# Mutating a minibinder against a DUF4411 family protein

The target is a DUF4411 family protein.

Target sequence: MTALVSYSIDTSSIIHARRRAYPPDIFPSLWDRIEGLIQEHTLVATEEVLHELERQDDEIYRWASRQTEMFIPIDREIQPIVSGILLQHPNLIDVRRNRSGADPFVIALAIHRGSTVVTQEVPTNHPSRPHIPDVCAAVSIPCINILQLIREQGWSI

Starting binder sequence: MLYIDIEKKRNGYLVAKVRDDDGNEFVFIRSASKDPRKSLRKFLEFILDYRGVDSAEYTYRIER

Co-folded model of the target and the binder:
Amino acid sequence: MTALVSYSIDTSSIIHARRRAYPPDIFPSLWDRIEGLIQEHTLVATEEVLHELERQDDEIYRWASRQTEMFIPIDREIQPIVSGILLQHPNLIDVRRNRSGADPFVIALAIHRGSTVVTQEVPTNHPSRPHIPDVCAAVSIPCINILQLIREQGWSI
Amino acid sequence: MLYIDIEKKRNGYLVAKVRDDDGNEFVFIRSASKDPRKSLRKFLEFILDYRGVDSAEYTYRIER
């Protein structure tokens, strides 16, 4: 029995990976493999991630725009899940804590597809100040970082 | 009848809290584009289409 594993990635993790942890000029083979997962529909993101990247209007948005298979539109199937997340965890999108409006869609996409969230965020363990991992735990969605993704794929760099 | 309360967040997001006559509650969120009026119109259209409500069966307000 083989489980199909797919991933929903958030905005800050794409930025962190490309600017800090795994810059493509130093890790070109890693990004080739990441793009392979995108082409296979194994690594996806909500289109709200692309909209957030567009606001920065930088190299990362240009790279993301070329990943035509990566971004999943918001539709009628996702919206009820997003609503449920925001009713239970309204502070996930707390502007005062610089929280992304895309985060509920990242989690909802993972719930809808039965997939894993990929994020560099760490849990707060405080219900009034949730990060993505805190909400994922509450809704029983696996939540890993990029190093764990690399390990799950068995990649050697 | 839908009752739609829209809040414009400082980070450029629109958040709508929607209630219907049956007591169901929904929360919608969308990033705003560079055109605030167009963004609000598209947001309302999505909410109404999702709920299947024509223009005669809703009210909305923008919270301060």
């Amino acid at each position: 029995m083989t489980a199909l594993v797919s991933y929903s990635i958030d905005t800050s993790s794409i930025i962190h990976a490309r600017r800090r942890a795994y810059p493509p000029d130093i890790f070109p083979s890693l990004w080739d493999r990441i793009e392979g997962l995108i082409q296979e529909h194994t690594l996806v993101a909500t289109e709200e991630v692309l909209h957030e990247l567009e606001r920065q209007d930088d190299e990362i948005y240009r790279w993301a725009s070329r990943q035509t298979e990566m971004f999943i539109p918001i539709d009628r199937e996702i919206q009820p899940i997003v609503s449920g997340i925001l009713l239970q965890h309204p502070n996930l999108i707390d502007v005062r804590r610089n929280r992304s409006g895309a985060d509920p869609f990242v989690i909802a996409l993972a719930i809808h597809r039965g997939s894993t969230v990929v994020t560099q965020e760490v849990p707060t363990n405080h219900p009034s100040r949730p990060h993505i991992p805190d909400v994922c735990a509450a809704v029983s969605i696996p939540c890993i970082n990029i190093l764990q993704l690399i390990r799950e794929q068995g990649w050697s760099i | 009848m839908l009752y739609i309360d829209i809040e414009k967040k400082r980070n450029g997001y629109l958040v709508a809290k929607v209630r219907d006559d049956d007591g169901n509650e929904f929360v919608f969120i969308r990033s705003a584009s560079k055109d605030p009026r167009k963004s609000l119109r598209k947001f309302l259209e999505f909410i109404l289409d999702y709920r299947g409500v024509d223009s005669a069966e809703y009210t909305y307000r923008i919270e301060r």

All structures and binding outcomes here are computed predictions, not experimental measurements.

## Arg30 to Phe

As a result of mutating the binder's Arg30 to Phe, predicted affinity holds. In the third strand, arginine rests against the target's Ile74 and hydrogen-bonds to its Gln79, whereas phenylalanine finds no lasting partner. Other contacts shift in both directions, and the arginine appears dispensable. The starting design remains the template, the best design so far, on which each mutant is built.

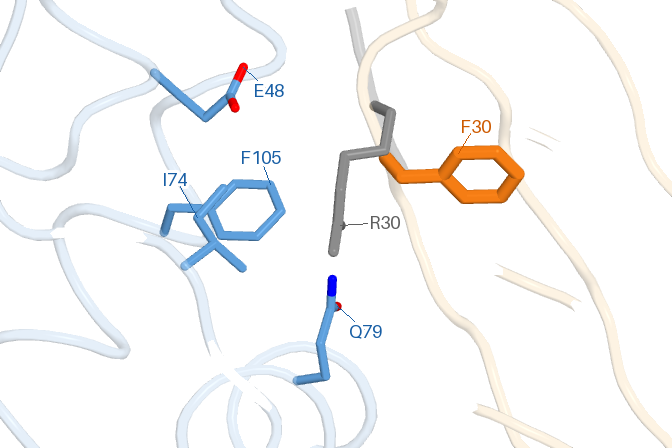
Arg30 to Phe near target Glu48, Ile74, Gln79 and Phe105, with the old side chain gray, the new one orange and target residues blue. Only one of the repeated predictions is pictured each time, with dashes for its possible hydrogen bonds; only those that persist from model to model count as bonds in the text.

## Phe28 to Asn and Asp49 to Glu

Mutating Phe28 to Asn and Asp49 to Glu is likely a severe setback. In the template, third-strand Phe28 lies against the target's Gln79, and the backbone of Asp49, in the binder's helix, hydrogen-bonds to target Arg76. The mutant cannot be placed reliably on the target. Since glutamate preserves charge and backbone, the lost ring is the likelier cause, although the mutations are not separated.

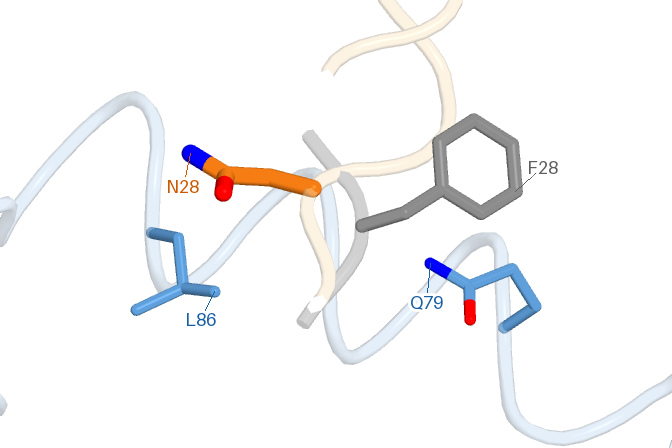
Phe28 to Asn, laid onto the template's pose, with target Gln79 and Leu86.

## Tyr13 to Gly and Val27 to Met

When Tyr13 to Gly and Val27 to Met are modeled together, the complex is greatly destabilized, and no dependable binding arrangement emerges. Tyr13, in the second strand, normally hydrogen-bonds to target Glu52 and touches Gly101. Val27, in the third, meets target Leu86 and Leu87 while its backbone bonds to Gln79 and Ser83. Glycine removes the whole phenolic side chain, and methionine may crowd the backbone bonds; either could be responsible.

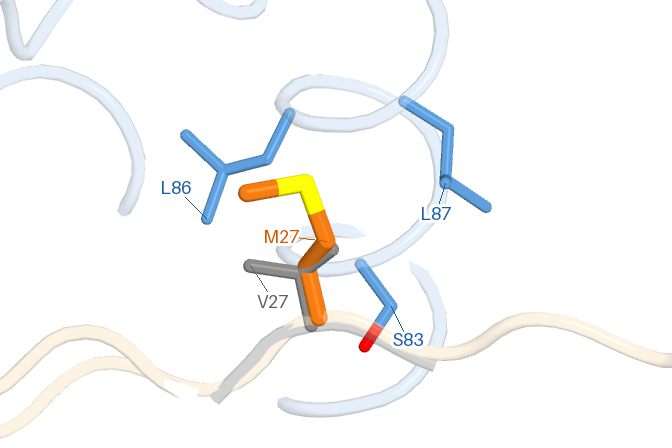
Val27 to Met beside target Ser83, Leu86 and Leu87.

## Ile29 to Glu and Arg30 to Gln

According to the prediction, Ile29 to Glu with Arg30 to Gln makes the binder worse at holding the target, and its position becomes uncertain. Third-strand Ile29 occupies a nonpolar patch formed by the target's Leu86, Ile93, Gly101 and Phe105. Burying a carboxylate there would strip it of water without supplying a counter-charge. As Arg30 has already proved replaceable, suspicion falls mainly on Glu29.

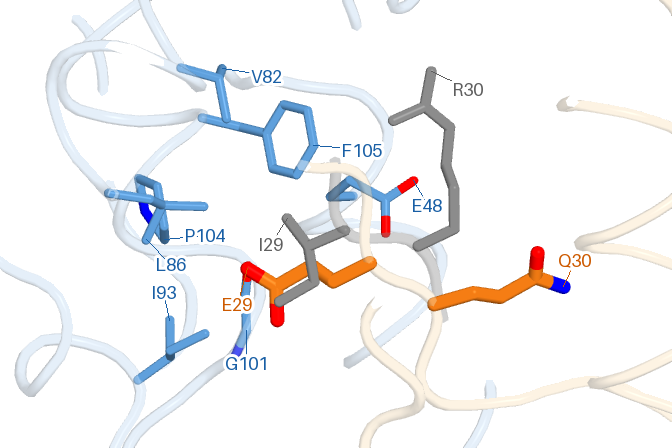
Ile29 to Glu and Arg30 to Gln, laid onto the template's pose, with target Glu48, Leu86, Ile93, Gly101 and Phe105 among the surrounding residues.

## Val27 to Ala and Phe46 to Tyr

The mutant combining Val27 to Ala with Phe46 to Tyr looks like an improvement in predicted binding. Alanine keeps valine's backbone bonds and still reaches the target's Leu86 and Leu87. In the binder's helix, Phe46 merely leans on target Gln79, whereas tyrosine, with its added hydroxyl, hydrogen-bonds to it. Binder Tyr13 also gains a bond to target Arg55, while Asp49 loses its backbone bond to Arg76. Either mutation may supply the benefit, and both enter the template.

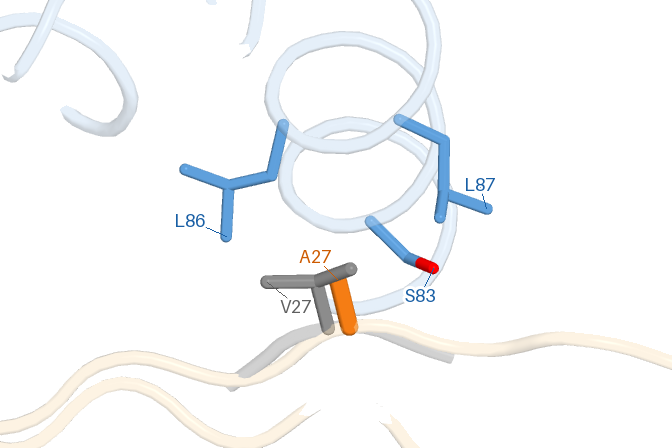
Val27 to Ala beside target Ser83, Leu86 and Leu87.

## Ser31 to Leu and Tyr50 to Trp

Swapping in Leu for Ser31 and Trp for Tyr50 is expected to leave a much weaker binder, with no well-defined place on the target. Ser31, in the third strand, grazes the target's Glu48, His51 and Arg55, polar company for a leucine. Tyr50, in the helix, lies against target Arg76, Gln79 and Pro80 and bonds to Arg76 through the backbone. A larger indole may not fit there, but the blame cannot be divided.

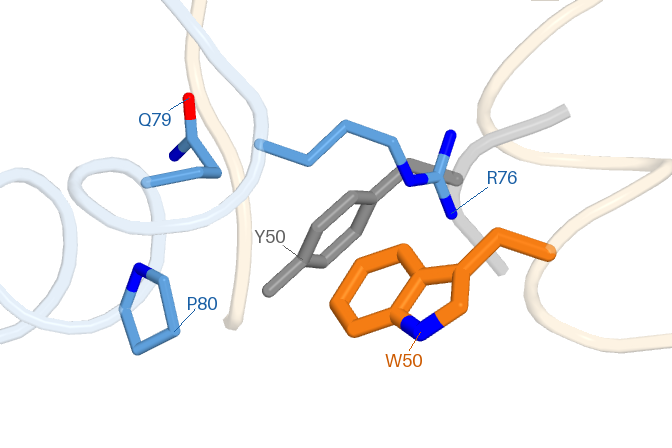
Tyr50 to Trp, laid onto the template's pose, with target Arg76, Gln79 and Pro80.

## Phe28 to Gln

As a result of mutating Phe28 to Gln, predicted affinity falls sharply, and the binder has no reliable placement. Here the loss of the ring that meets target Gln79 is tested alone. A flexible amide probably cannot replace its broad nonpolar surface, which may also support the binder's own fold. The earlier asparagine mutant fits this reading.

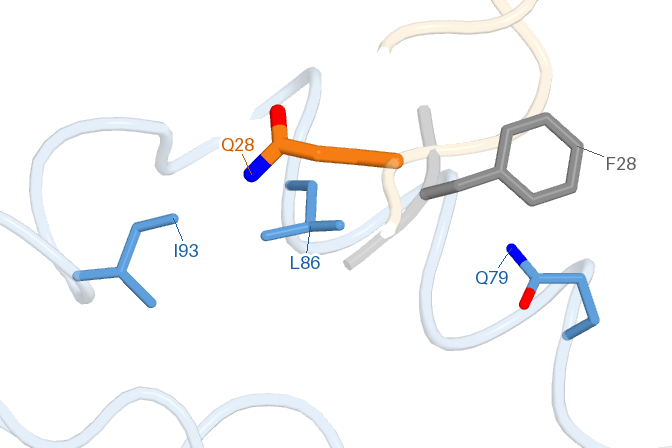
Phe28 to Gln, laid onto the template's pose, with target Gln79, Leu86 and Ile93.

## Ser31 to Arg

Mutating Ser31 to Arg is likely an improvement. Where serine scarcely reaches the target, arginine forms a salt bridge with its Glu48 and both hydrogen-bonds to and lies against its His51. The long, positive side chain also approaches the like charge of target Arg55, and binder Tyr13 loses its bond to that residue. The new interactions apparently outweigh these costs, and Arg31 joins the template.

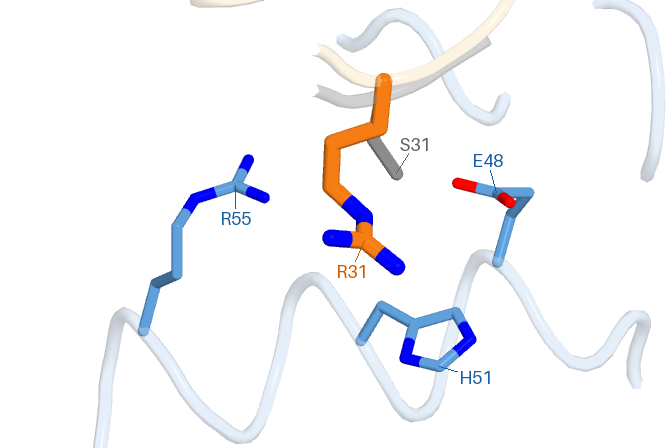
Ser31 to Arg among target Glu48, His51 and Arg55.

## Arg31 to Ile

When Arg31 to Ile is modeled, the complex is strongly destabilized and its geometry becomes uncertain. Isoleucine can reproduce neither the salt bridge to target Glu48 nor the hydrogen bond to His51. Because serine was tolerated without that salt bridge, a bulky hydrocarbon may carry a penalty of its own at this polar site, as the leucine mutant also suggests.

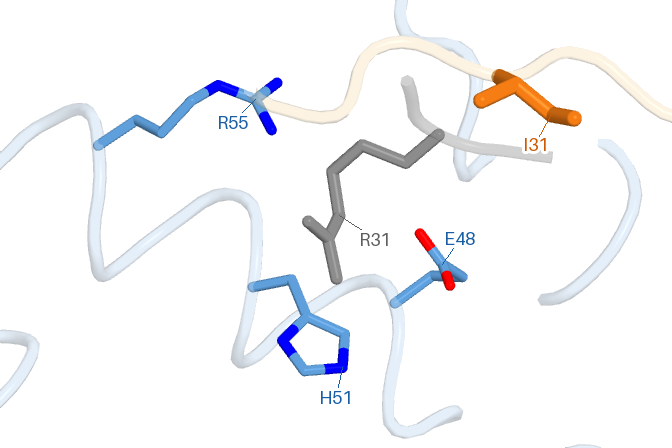
Arg31 to Ile, laid onto the template's pose, with target Glu48, His51 and Arg55.

## Arg10 to Ala

According to the prediction, Arg10 to Ala makes the binder no better or worse at holding the target. This loop arginine rests on the target's Val95, which alanine only brushes. The contact seems to contribute little, and the template keeps Arg10.

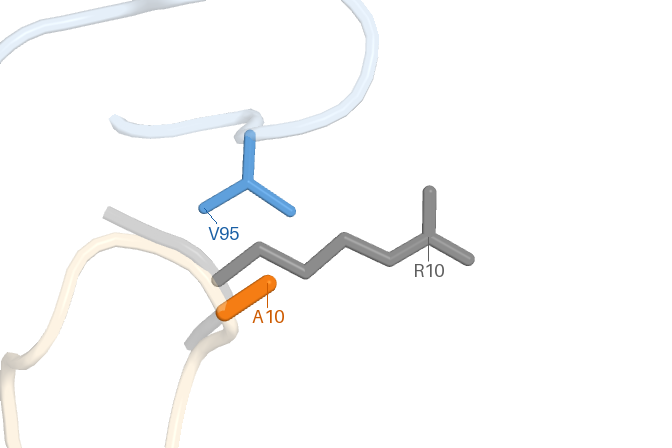
Arg10 to Ala beside target Val95.

## Arg30 to Glu

The Arg30 to Glu mutant looks like a step backward in predicted binding. By now Arg30 only skims the target's Ile74, Gln79 and Phe105. Glutamate makes no persistent contact, and a new bond from binder Arg10 to the backbone of target Val95 does not compensate. Since neutral phenylalanine was tolerated, the negative charge may be the problem, perhaps because target Glu48 lies nearby.

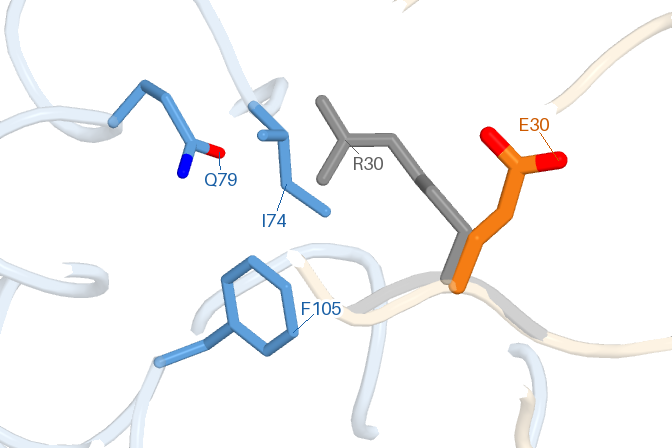
Arg30 to Glu near target Ile74, Gln79 and Phe105.

## Phe26 to Leu

Swapping in Leu for Phe26 is expected to leave a far weaker binder, one that cannot be positioned with confidence. This third-strand phenylalanine makes only glancing contact with the target's Ser83 and Leu87, too little to explain so large an effect.

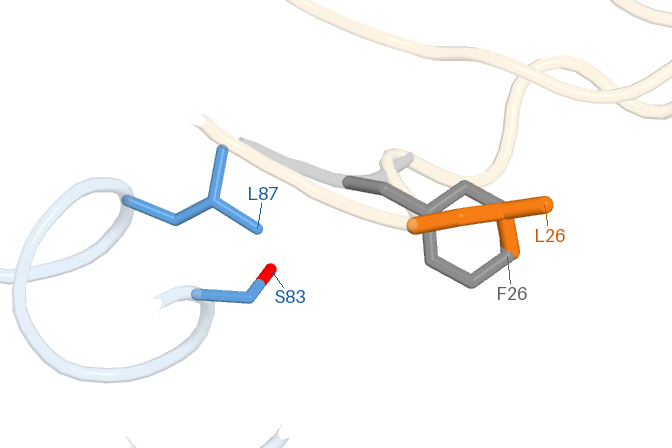
Phe26 to Leu, laid onto the template's pose, with target Ser83 and Leu87.

## Phe26 to Thr and Ile29 to Leu

As a result of mutating Phe26 to Thr and Ile29 to Leu, predicted affinity increases. Threonine grazes target Ser83 and Leu87 just as phenylalanine does, so a ring is not essential here; unlike leucine, it is beta-branched and may favor the strand conformation. Leu29 keeps target Leu86 and Phe105 and exchanges Gly101 for Pro104, possibly fitting the nonpolar patch better. Binder Tyr46 loses its hydrogen bond to target Gln79. Neither mutation can be credited alone, and the template takes both.

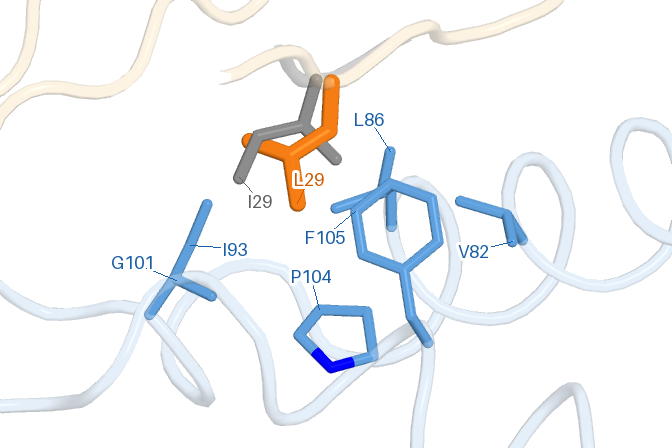
Ile29 to Leu amid target Val82, Leu86, Ile93, Gly101, Pro104 and Phe105.

## Glu25 to Phe and Tyr46 to Arg

Mutating Glu25 to Phe and Tyr46 to Arg is likely a major setback. Third-strand Glu25 lies against the target's Leu87, and phenylalanine, though more hydrophobic, makes less contact. Tyr46 lightly touches target Asp75 and Gln79, while arginine engages nothing consistently. These modest losses hardly account for the drop; repulsion from target Arg76 or disturbed packing within the binder may contribute.

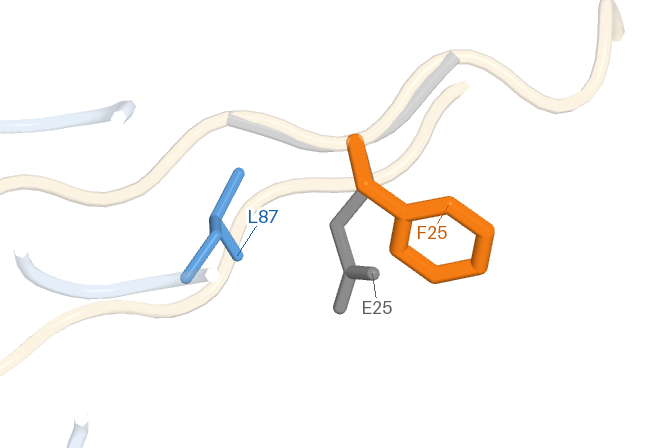
Glu25 to Phe beside target Leu87.

## Thr26 to Trp and Phe28 to Ser

When Thr26 to Trp and Phe28 to Ser are modeled together, the complex is severely destabilized, with no trustworthy arrangement. Tryptophan adds bulk where threonine skims target Ser83 and Leu87, and serine removes the ring from target Gln79. The earlier polar replacements of Phe28 suggest that serine could suffice for the loss, leaving the effect of tryptophan unknown.

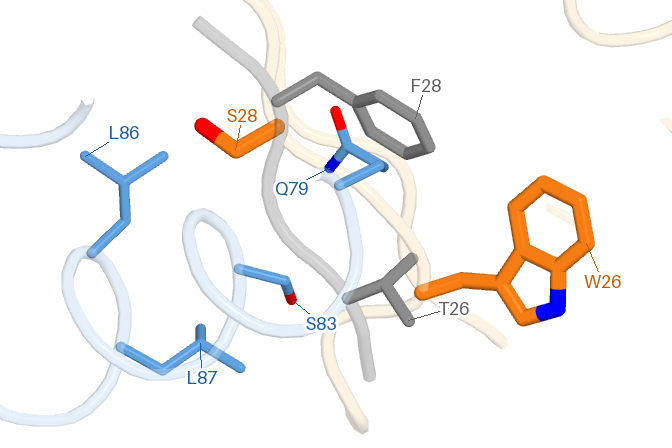
Thr26 to Trp and Phe28 to Ser, laid onto the template's pose, with target Gln79, Ser83, Leu86 and Leu87.

## Tyr50 to Phe

According to the prediction, Tyr50 to Phe leaves the binder's hold on the target about the same. Phenylalanine preserves the backbone bond to target Arg76 and the packing against Arg76 and Gln79, and adds contact with Pro80. The hydroxyl thus seems unnecessary, but the template retains tyrosine.

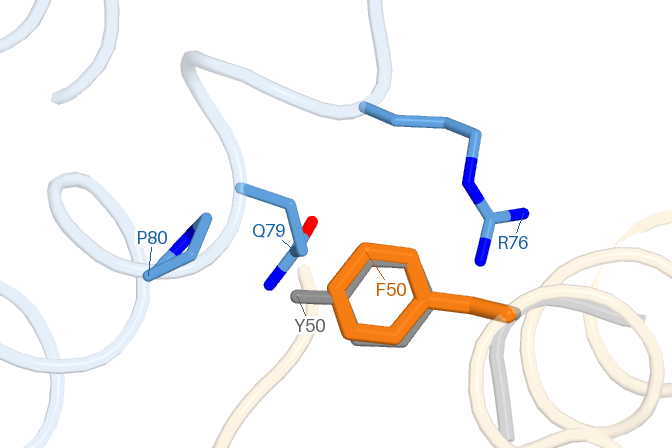
Tyr50 to Phe against target Arg76, Gln79 and Pro80.

## Lys8 to Leu

The Lys8 to Leu mutant looks like an improvement in predicted binding. Neither side chain at this first-strand position makes sustained contact with the target, so the interface offers no explanation. Leucine might steady the strand before the loop that meets target Val95. The mutation is carried into the template.

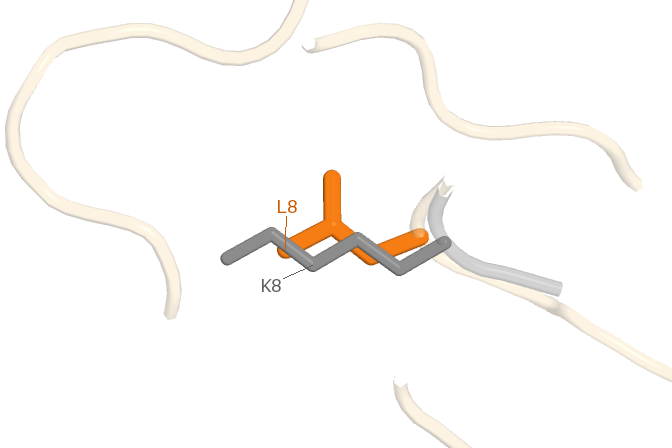
Lys8 to Leu, with no target residue near enough to be drawn.

## Tyr50 to Phe alongside Leu8

Swapping in Phe for Tyr50 on the Leu8 template is expected to leave about as good a binder. The ring still lies against the target's Arg76 and Gln79, although the backbone bond to Arg76 is absent this time. Ring packing appears to matter more than that bond. Tyr50 stays.

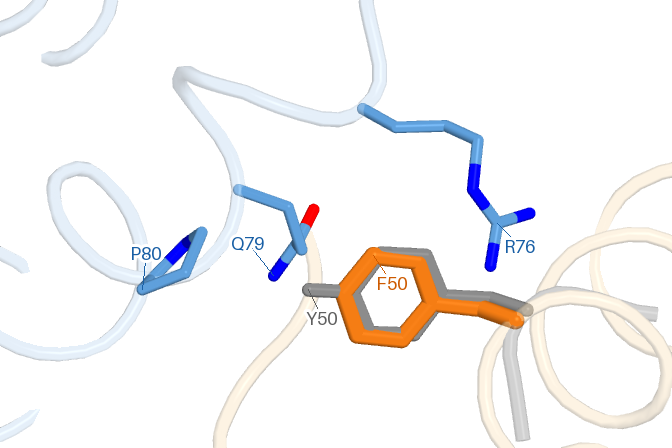
Tyr50 to Phe in the Leu8 template, with target Arg76, Gln79 and Pro80.

## Tyr46 to Phe and Glu63 to Lys

As a result of mutating Tyr46 to Phe and Glu63 to Lys, predicted affinity decreases. Tyr46 grazes the target's Arg76 and Gln79, phenylalanine only Gln79. Glu63, near the binder's C-terminus, brushes target Val95; lysine loses that contact, and binder Arg10 also stops packing there. The charge reversal may unsettle the Arg10 loop, but the missing hydroxyl could matter too. Neither mutation is kept.

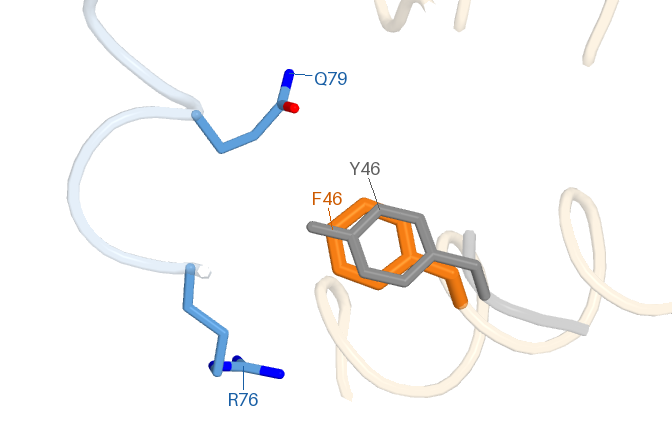
Tyr46 to Phe near target Arg76 and Gln79.

## The resulting design

The best design carries Lys8 to Leu, Phe26 to Thr, Val27 to Ala, Ile29 to Leu, Ser31 to Arg and Phe46 to Tyr. It is predicted to bind far better than the starting design, through a confidently modeled interface.

Final binder sequence: MLYIDIELKRNGYLVAKVRDDDGNETAFLRRASKDPRKSLRKFLEYILDYRGVDSAEYTYRIER

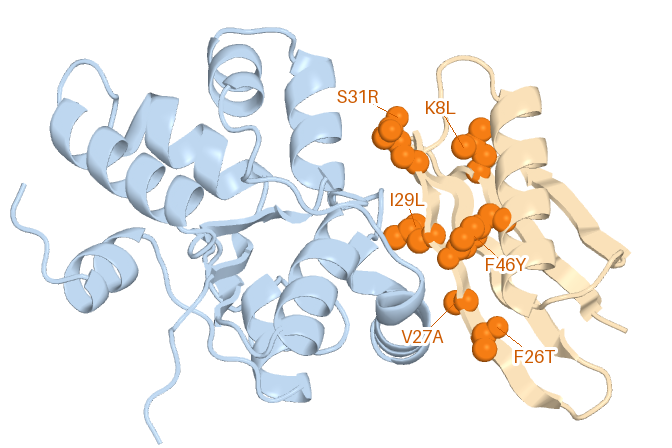
The final complex, with the target pale blue, the binder pale orange and side chains that differ from the start as orange spheres.

## What this target wants from a binder

The predictions favor an interface built on the binder's third strand. A small residue at position 27 meets target Leu86 and Leu87 while its backbone bonds to Gln79 and Ser83. Phenylalanine at 28 covers Gln79, and a branched aliphatic residue at 29 fills the patch of Leu86, Pro104 and Phe105. At 31, arginine is preferred, pairing with target Glu48 and His51.

On the binder's helix, the models accept tyrosine or phenylalanine at 50, against target Arg76 and Gln79, and Asp49 ends up in a salt bridge with Arg76. Binder Tyr13 bonds to target Glu48, and residues 9 to 11 rest on Val95, though Arg10 is replaceable. Leu8 is favored without touching the target, while Thr26 and Tyr46 are supported only in combination with other mutations.

The predictions disfavor polar residues at 28, bulky aliphatic residues at 31, glutamate at 30 and leucine at 26. Paired mutations also argue, less firmly, against burying a charge at 29, removing Tyr13, or enlarging the side chains at 27 and 50.